User: The target is N-acetylglutamate synthase from Actinomycetes.

Target sequence: MIDYDGRSFRNTGYPAGEDAPVGHYRQDGDLLWADFDGGPVRRGSLNGRVEPDGNLEFAYTMVLADGEVVAGRCWSTPEFLDDGRIRLNERWERYGAHADSGESALEEVRT

Starting minibinder: MYVLEEDGFRVEVDVRAVPPRRRARRARYAYLAKAKLRDAETGESVATHYYLIRTNEENPDLDELAERAARWALAAR

Here is the predicted structure of the unmutated complex.
Amino acid sequence: MIDYDGRSFRNTGYPAGEDAPVGHYRQDGDLLWADFDGGPVRRGSLNGRVEPDGNLEFAYTMVLADGEVVAGRCWSTPEFLDDGRIRLNERWERYGAHADSGESALEEVRT
Amino acid sequence: MYVLEEDGFRVEVDVRAVPPRRRARRARYAYLAKAKLRDAETGESVATHYYLIRTNEENPDLDELAERAARWALAAR
Repeated sequence: MIDYDGRSFRNTGYPAGEDAPVGHYRQDGDLLWADFDGGPVRRGSLNGRVEPDGNLEFAYTMVLADGEVVAGRCWSTPEFLDDGRIRLNERWERYGAHADSGESALEEVRT
Repeated sequence: MYVLEEDGFRVEVDVRAVPPRRRARRARYAYLAKAKLRDAETGESVATHYYLIRTNEENPDLDELAERAARWALAAR
């Protein structure tokens, strides 16, 4: 239903005007992938799938500004904003030595 | 390590210098702040936030940077 291809998303956990992670989403059918960087993230990537209702499930990896290597999983639920942009409400987990979980939100940004 | 307790939360912040990005033409120095937010009574982890703070200030007060990150983390809860 929802087409994420070519959309970009900014982490809303950052104050306006501050450098924040931005991801560039691609989609082919139910296949989802993206690259992201910004703020504390030097480089990140994710791969996963888009469910029929537009929910996302993916695994990600990233290298942080201090060189730390992080891997995890994320589940995202879309919400449409009044102007037609998408907000992604995320629940995530980190694996291994970084075992942790949390929530975050992303909002679509327009070029 | 910087610690702030407010509104029933405990925020622990570690700040360290990191290489600045080559494209950050207006900032000579960069710091990574790792802010862990916990419930002050139970100690349960609530969130972990990462912030890259850039500055041209020579020898900035690291506690001031940590406090900034702690307040951002509280606001983002």

Expert: Every structure and outcome here comes from computation, with nothing measured in an experiment.

User: If the binder carries p.Thr48Asp and p.Arg54His, both in its fourth strand, is it predicted to lose grip?

Expert: No, its predicted grip stays about the same. Thr48 hydrogen-bonds to target Asp100. Asp48 instead meets target Trp92 and forms a salt bridge with Arg94, but puts its negative charge near Asp100. His54 gives up the salt bridge to target Asp19, which binder Arg21 picks up. Gains and losses may cancel, and the starting design remains the reference for comparison.

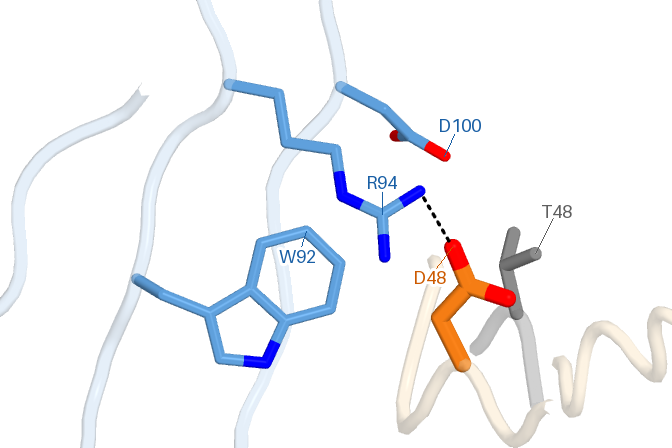
The p.Thr48Asp site beside target Trp92, Arg94 and Asp100, with the old side chain gray, the new one orange and target residues blue. Here and below, any dashes link polar atoms that lie close in one sampled model; the text follows the consensus of the predictions, so the two can differ.

User: With p.Tyr50Arg and p.Arg54Glu in that strand, would the modelled binder hold on more firmly?

Expert: No, about as firmly as before, so neither is kept. Arg50 preserves the tyrosine's backbone hydrogen bond to target Tyr14 and its packing against Pro40 and Leu64. It gains a salt bridge to target Glu68, but a like-charge encounter replaces the hydrogen bond to Arg94. Glu54 faces the equally negative target Asp19, and binder Arg21 switches to that aspartate from Asp37.

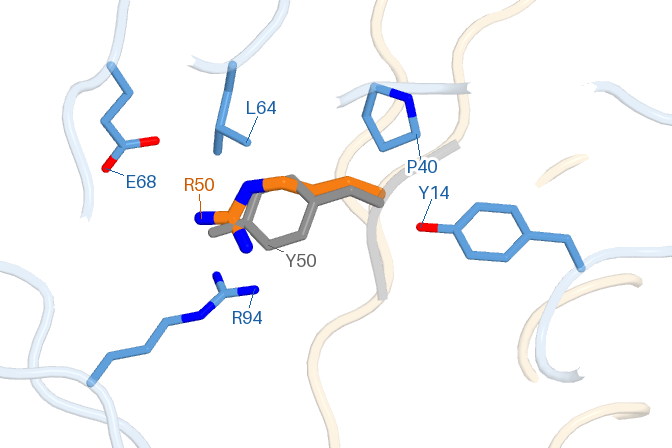
The p.Tyr50Arg replacement among target Tyr14, Pro40, Leu64, Glu68 and Arg94.

User: Do p.Tyr50Leu, p.Tyr51Leu and p.Arg54Tyr together weaken or strengthen predicted binding?

Expert: Neither; the prediction is steady and the reference stands. Leu50 cannot hydrogen-bond to target Arg94, but retains the backbone bond to Tyr14 and the contacts with Pro40 and Leu64. Leu51 still rests against target Tyr14, while Tyr54 only grazes Asp19. Position 50 seems to accept different side chains that cover the same nonpolar patch, and the Arg54 salt bridge looks dispensable.

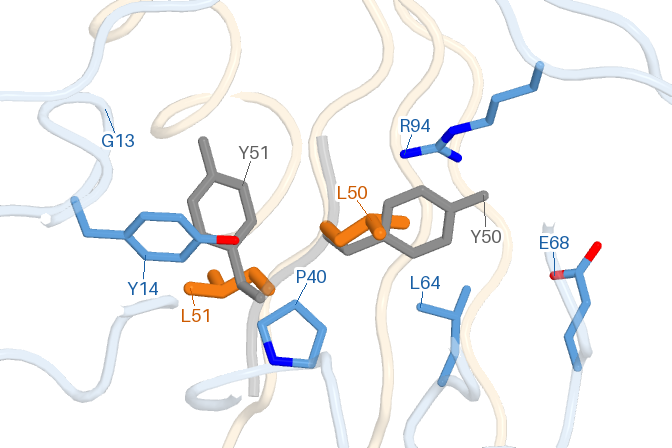
Replacements p.Tyr50Leu and p.Tyr51Leu near target Gly13, Tyr14, Pro40, Leu64 and Arg94.

User: Is p.Lys36Tyr, in the third strand, expected to enhance binding?

Expert: Yes, it enhances predicted binding and becomes the reference. Neither lysine nor tyrosine makes a lasting contact with the target, so direct contacts do not explain it. Elsewhere, binder Tyr50 gains packing against target Met62 and Arg94, and binder Leu52 against Pro40. The effect may be indirect, through the seating of the neighboring strand.

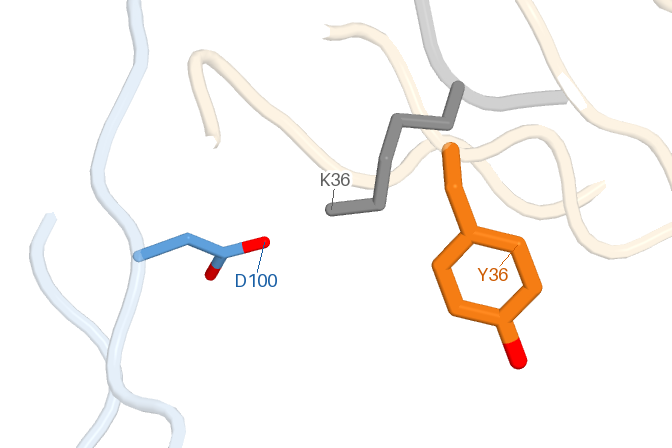
The p.Lys36Tyr replacement with target Asp100.

User: Does p.Leu52Arg, in the fourth strand, strengthen binding in the prediction?

Expert: No, predicted binding gets much weaker, and the variant is dropped. Leu52 lies against the target loop at Gly39 and Pro40. Arginine still touches Gly39 and hydrogen-bonds to its backbone, but leaves Pro40. Binder Tyr50 also loses its contacts with target Met62 and Arg94. A polar bond is apparently a poor substitute for hydrophobic contact with the proline ring.

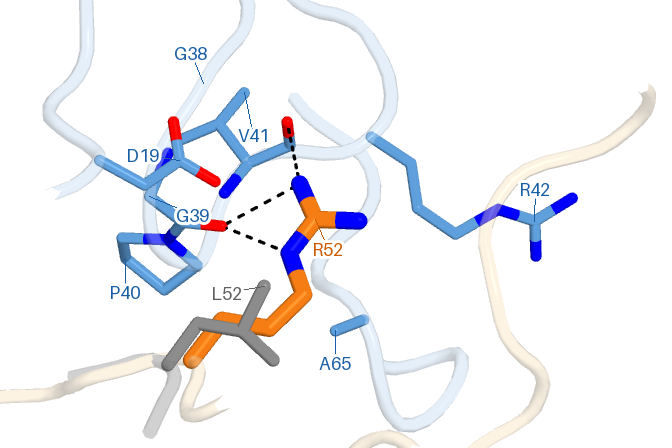
The p.Leu52Arg replacement beside target Gly39, Pro40 and their neighbors.

User: Would a variant with p.Ala47Ser and p.His49Met, earlier in that strand, be expected to lose grip?

Expert: No, its predicted grip tightens, and it is the new reference. His49 has no consistent partner, whereas methionine's flexible, nonpolar side chain settles against target Gly13 and Tyr14. Ser47, like the alanine, only brushes the target around Trp92 and Ser101. The added packing is a plausible cause, although the two replacements are not separated.

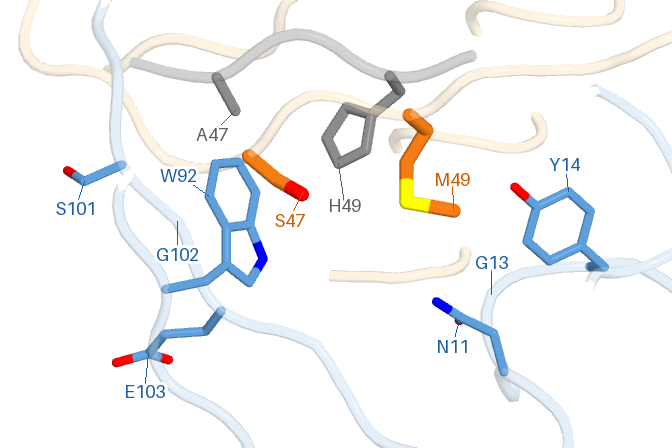
Replacements p.Ala47Ser and p.His49Met near target Gly13, Tyr14, Trp92 and Ser101.

User: Given p.Ser45Asn, in the loop before that strand, and p.Thr48Ala, would the modelled hold be firmer?

Expert: No, it is predicted to be less firm, so the reference stays. Ser45 hydrogen-bonds to the backbone of target Ser101, while Asn45 merely skims Asp100. Thr48 now touches target Trp92 as well as bonding to Asp100, but alanine has no hydroxyl for that bond and hardly reaches Trp92. Losing polar links to this target segment may account for the decline.

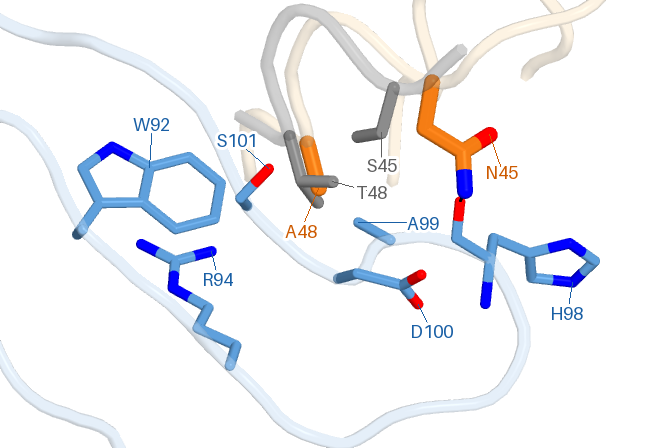
Replacements p.Thr48Ala and p.Ser45Asn near target Trp92, Arg94, Asp100 and Ser101.

User: Do p.Lys34Ile, in the third strand, p.Ser47His and p.Thr48Gln weaken or strengthen the predicted interaction?

Expert: They weaken it greatly in the prediction and are discarded. Lys34 forms salt bridges with target Asp66 and Glu68, which uncharged isoleucine cannot replace. Gln48 lacks the threonine's hydrogen bond to target Asp100 and its close fit against Trp92, while His47 stays as marginal as serine. Binder Tyr50 also leaves target Met62. The lost charge pairing is a likely contributor, but it is not isolated.

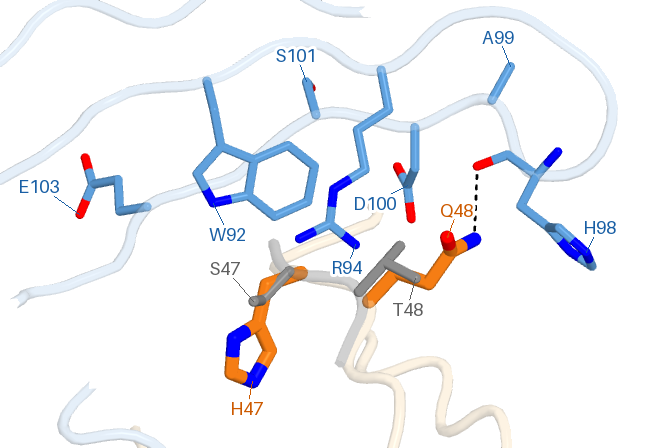
Replacements p.Thr48Gln and p.Ser47His near target Trp92, Arg94, Asp100 and Glu103.

User: Does combining p.Arg21Ala, in a loop, with p.Val46Arg and p.Ser47Gly, in the fourth strand, enhance modelled binding?

Expert: No, it reduces predicted binding and is not kept. Ala21 loses the arginine's contact with target Arg42. Val46 pairs backbone to backbone with target Glu103, and Arg46 does not. New backbone bonds link binder Gly47 to target Ser101, and binder Thr48 to Arg94 and Asp100, while binder Ser45 releases Ser101. The strand appears to pair differently, perhaps less favorably.

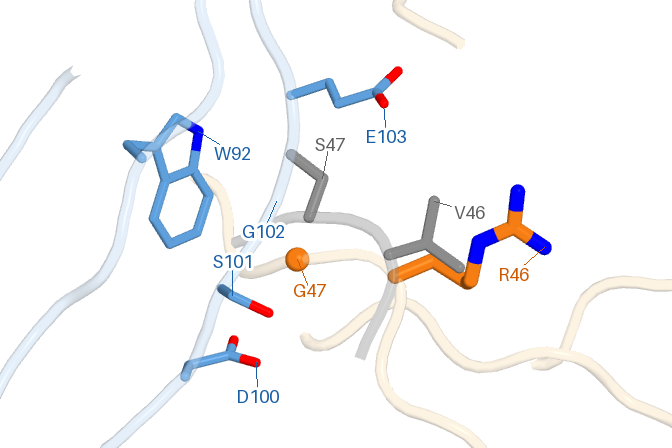
Replacements p.Ser47Gly and p.Val46Arg beside the target stretch from Asp100 to Glu103.

User: Are p.Arg16Asn, in the second strand, p.Val46Ile and p.Tyr51His predicted to strengthen binding?

Expert: No, predicted binding becomes far weaker, and the reference is unchanged. Asn16 gives up the arginine's salt bridge to target Asp66. Ile46, though similar to valine, loses the backbone pairing with target Glu103. His51 stays against target Tyr14 but lacks the hydrogen bond that Tyr51 makes to the Gly13 backbone in this reference. Separate parts of the interface suffer together, so no single replacement can be blamed.

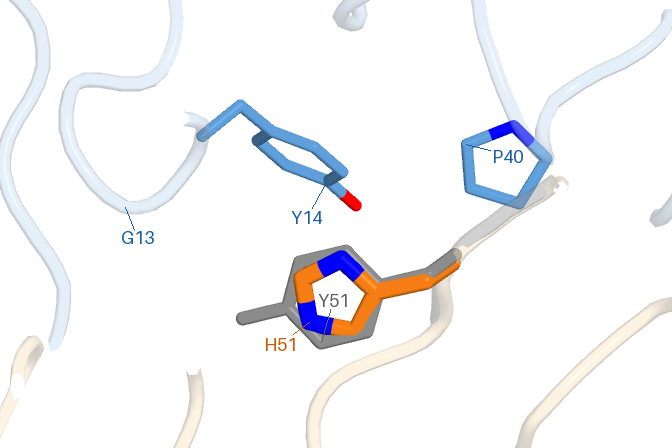
The p.Tyr51His replacement near target Gly13, Tyr14 and Pro40.

User: If p.Glu58Pro is placed in the loop after the fourth strand, does the modelled grip loosen?

Expert: No, the predicted grip is about the same, and the reference stays. Neither residue engages the target. Proline restricts the backbone, but this loop seems to accommodate it.

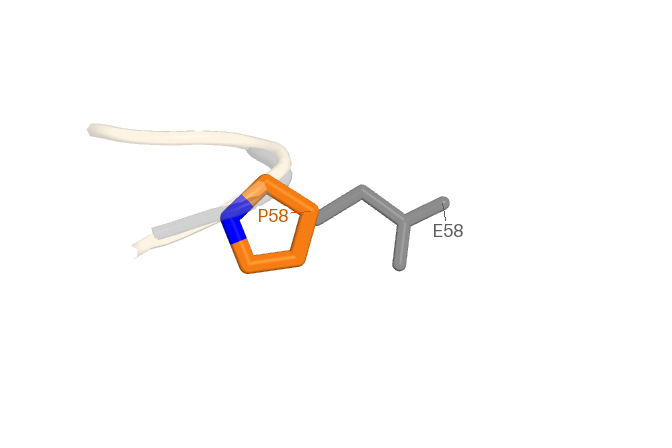
The p.Glu58Pro replacement, with no target residue close enough to be drawn.

User: With p.Leu32Pro, in the third strand, p.Val46Thr and p.Tyr51His, would the binder be expected to hold more firmly?

Expert: No, far less firmly in the prediction, and the variant is set aside. It cannot be placed reliably on the target, so its new contacts are unknown. In the reference, Leu32 nestles against target Pro40, Ala65 and Asp66, while Val46 and Tyr51 bond to the backbones of target Glu103 and Gly13. Proline lacks the amide hydrogen used in strand pairing and might disturb the binder's sheet, though the other replacements could contribute.

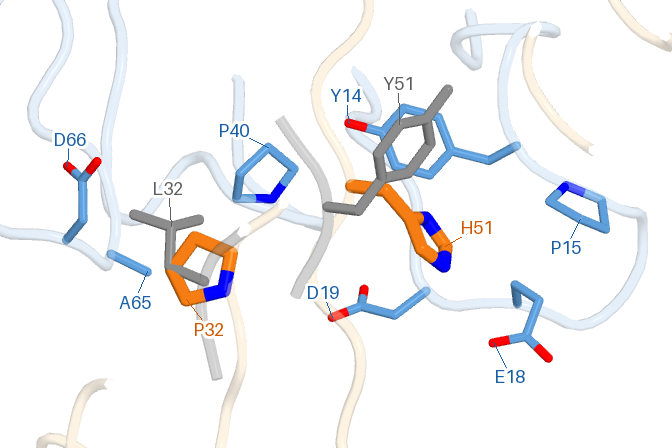
Replacements p.Tyr51His and p.Leu32Pro with target Tyr14, Pro40, Ala65 and Asp66.

User: Do p.Ser45Asn, p.Tyr51His and, in the helix, p.Trp72Phe weaken or strengthen computed binding?

Expert: They weaken predicted binding and are not carried forward. Asn45 keeps the bond to target Ser101 here. His51 still touches target Tyr14, but hydrogen-bonds to Glu18 instead of Gly13. Trp72 spans target Pro15 and Glu18, whereas the smaller phenylalanine reaches only Pro15. Binder Ala76 also leaves target Gly13, and binder Thr48 loses its bond to Asp100. Smaller rings may cover the target's Gly13 to Glu18 loop less well.

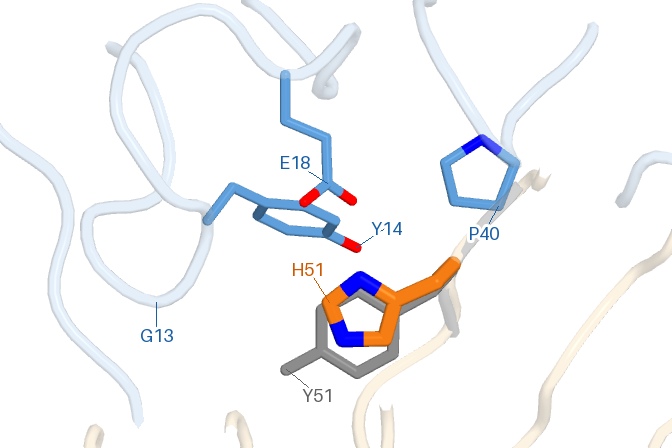
The p.Tyr51His replacement with target Gly13, Tyr14, Glu18 and Pro40.

User: Does a variant with p.Ser45Leu, p.Val46Pro and p.Tyr51Phe enhance predicted binding?

Expert: No, it reduces predicted binding, leaving the reference in place. Leu45 loses the bond to target Ser101, and Pro46 the pairing with Glu103. Phe51 still meets target Tyr14, but has no hydroxyl to offer Gly13. Binder Met49 also comes away from both of those residues. New backbone bonds from binder Thr48 to target Arg94 and Asp100 apparently do not compensate.

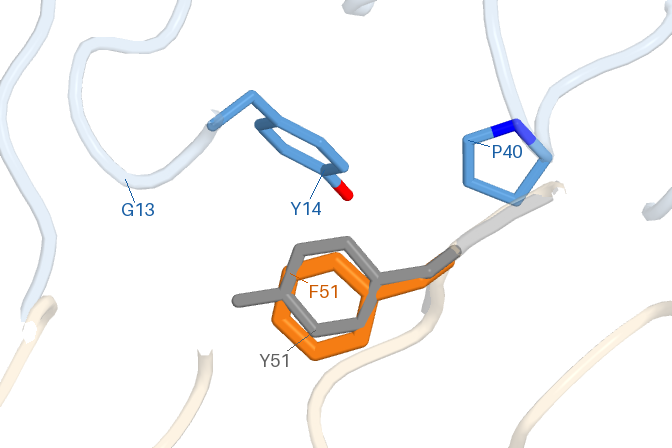
The p.Tyr51Phe replacement beside target Gly13, Tyr14 and Pro40.

User: Does p.Ser45Asn alone strengthen the modelled binding?

Expert: No, predicted binding stays about the same, so serine remains. Asparagine keeps the hydrogen bond to the target's Ser101 backbone and adds contact with Asp100. Either small polar residue seems adequate. This suggests that the earlier declines involving Asn45 come from its companion replacements, including p.Thr48Ala, or from the combinations.

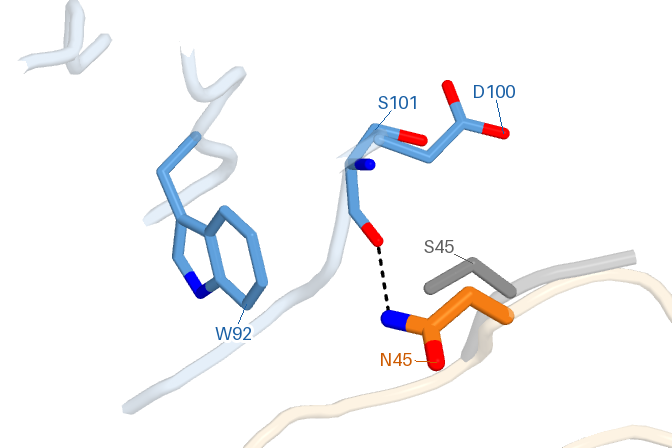
The p.Ser45Asn replacement near target Trp92, Asp100 and Ser101.

User: If the binder takes p.Leu52Asn, is it predicted to lose grip?

Expert: Yes, its predicted grip loosens sharply, and leucine stays. Like arginine, asparagine hydrogen-bonds to the backbone of target Gly39 but abandons Pro40. Farther away, binder Ser45 and Val46 lose their bonds to target Ser101 and Glu103. A long charged residue and a short neutral one show the same pattern, which points to a need for nonpolar packing here.

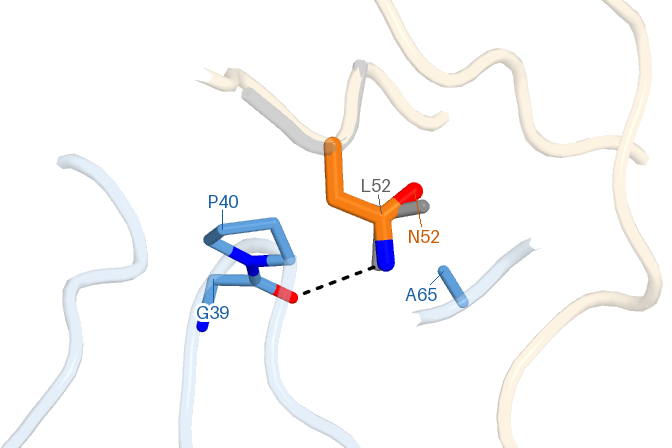
The p.Leu52Asn replacement with target Gly39, Pro40 and Ala65.

User: Would p.Tyr36Arg, p.Thr48Ala and the helix replacement p.Ala73Leu give a firmer predicted hold?

Expert: Yes, the predicted hold is firmer, and this becomes the reference. Tyr36 only grazes target Asp100, whereas Arg36 lies against it and forms a salt bridge. Ala48 gives up the hydrogen bond to that aspartate but stays against target Trp92. Position 73 has no target partner before or after, and binder Met49 gains contact with target Asn11. Arg36 may take over Asp100 from the threonine, which would explain why Ala48 is tolerated here, but no replacement is isolated in this background.

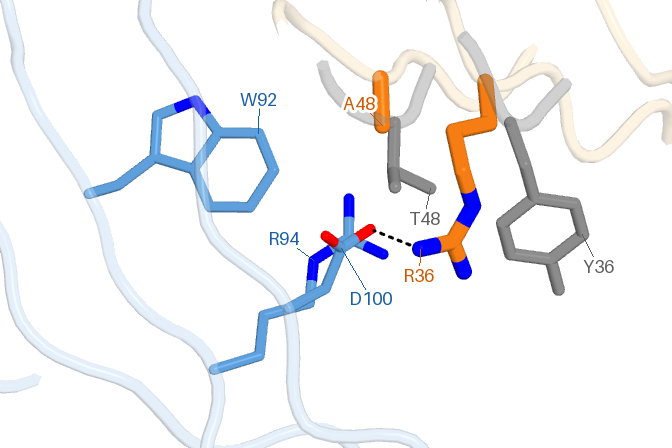
Replacements p.Thr48Ala and p.Tyr36Arg near target Trp92, Arg94 and Asp100.

User: Do p.Ser47Ala and p.Met49Ile weaken or strengthen the modelled interaction?

Expert: They weaken predicted binding, so both are left out. In this reference, Ser47 hydrogen-bonds to the backbone of target Glu103, a bond that alanine loses. The shorter, branched Ile49 retains target Gly13 and Tyr14 but no longer reaches Asn11. Either loss could matter.

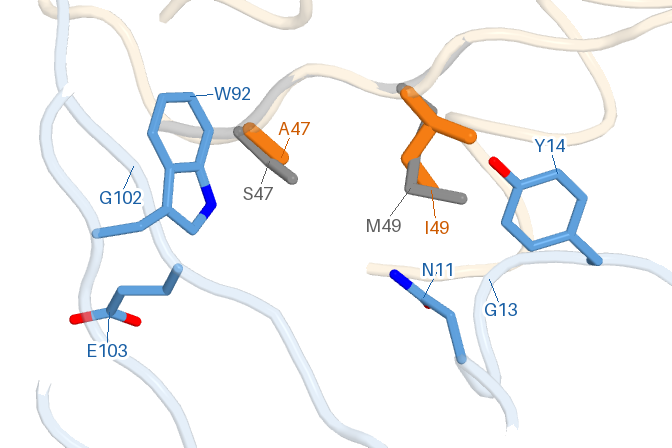
Replacements p.Met49Ile and p.Ser47Ala near target Asn11, Gly13, Tyr14 and Glu103.

User: Which design is best overall, and what does this target want from a binder?

Expert: The best carries p.Lys36Arg, p.Ala47Ser, p.Thr48Ala, p.His49Met and p.Ala73Leu relative to the start. It is predicted to bind far better, with a confidently modelled interface.

Final sequence: MYVLEEDGFRVEVDVRAVPPRRRARRARYAYLAKARLRDAETGESVSAMYYLIRTNEENPDLDELAERAARWLLAAR

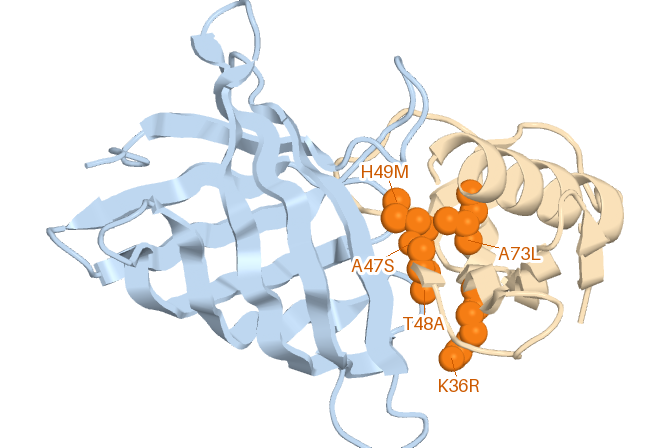
The whole final complex, with the target pale blue, the binder pale orange and side chains that differ from the start as orange spheres.

The predictions favor an interface built around the binder's fourth strand. The clearest preference is for hydrophobic Leu52 against target Gly39 and Pro40. Position 50 suits a side chain that covers target Pro40 and Leu64, while Met49, Tyr51 and the helix's Trp72 supply long or aromatic side chains for the target surface from Asn11 to Glu18. At the strand's beginning, a small polar residue at 45, Val46 and Ser47 maintain hydrogen bonds to the backbones of target Ser101 and Glu103.

Around this core, the predictions favor positive binder residues facing target acids: Arg16 at Asp66, Lys34 at Asp66 and Glu68, and Arg36 at Asp100. Binder Leu32 adds nonpolar contact with target Pro40, while positions 54 and 58 appear tolerant.

They argue most directly against polar residues at binder position 52. On less certain evidence from combined replacements, they also disfavor proline at 32 or 46, histidine at 51, removing the positive charge at 16 or 34, and leaving target Asp100 without a polar partner.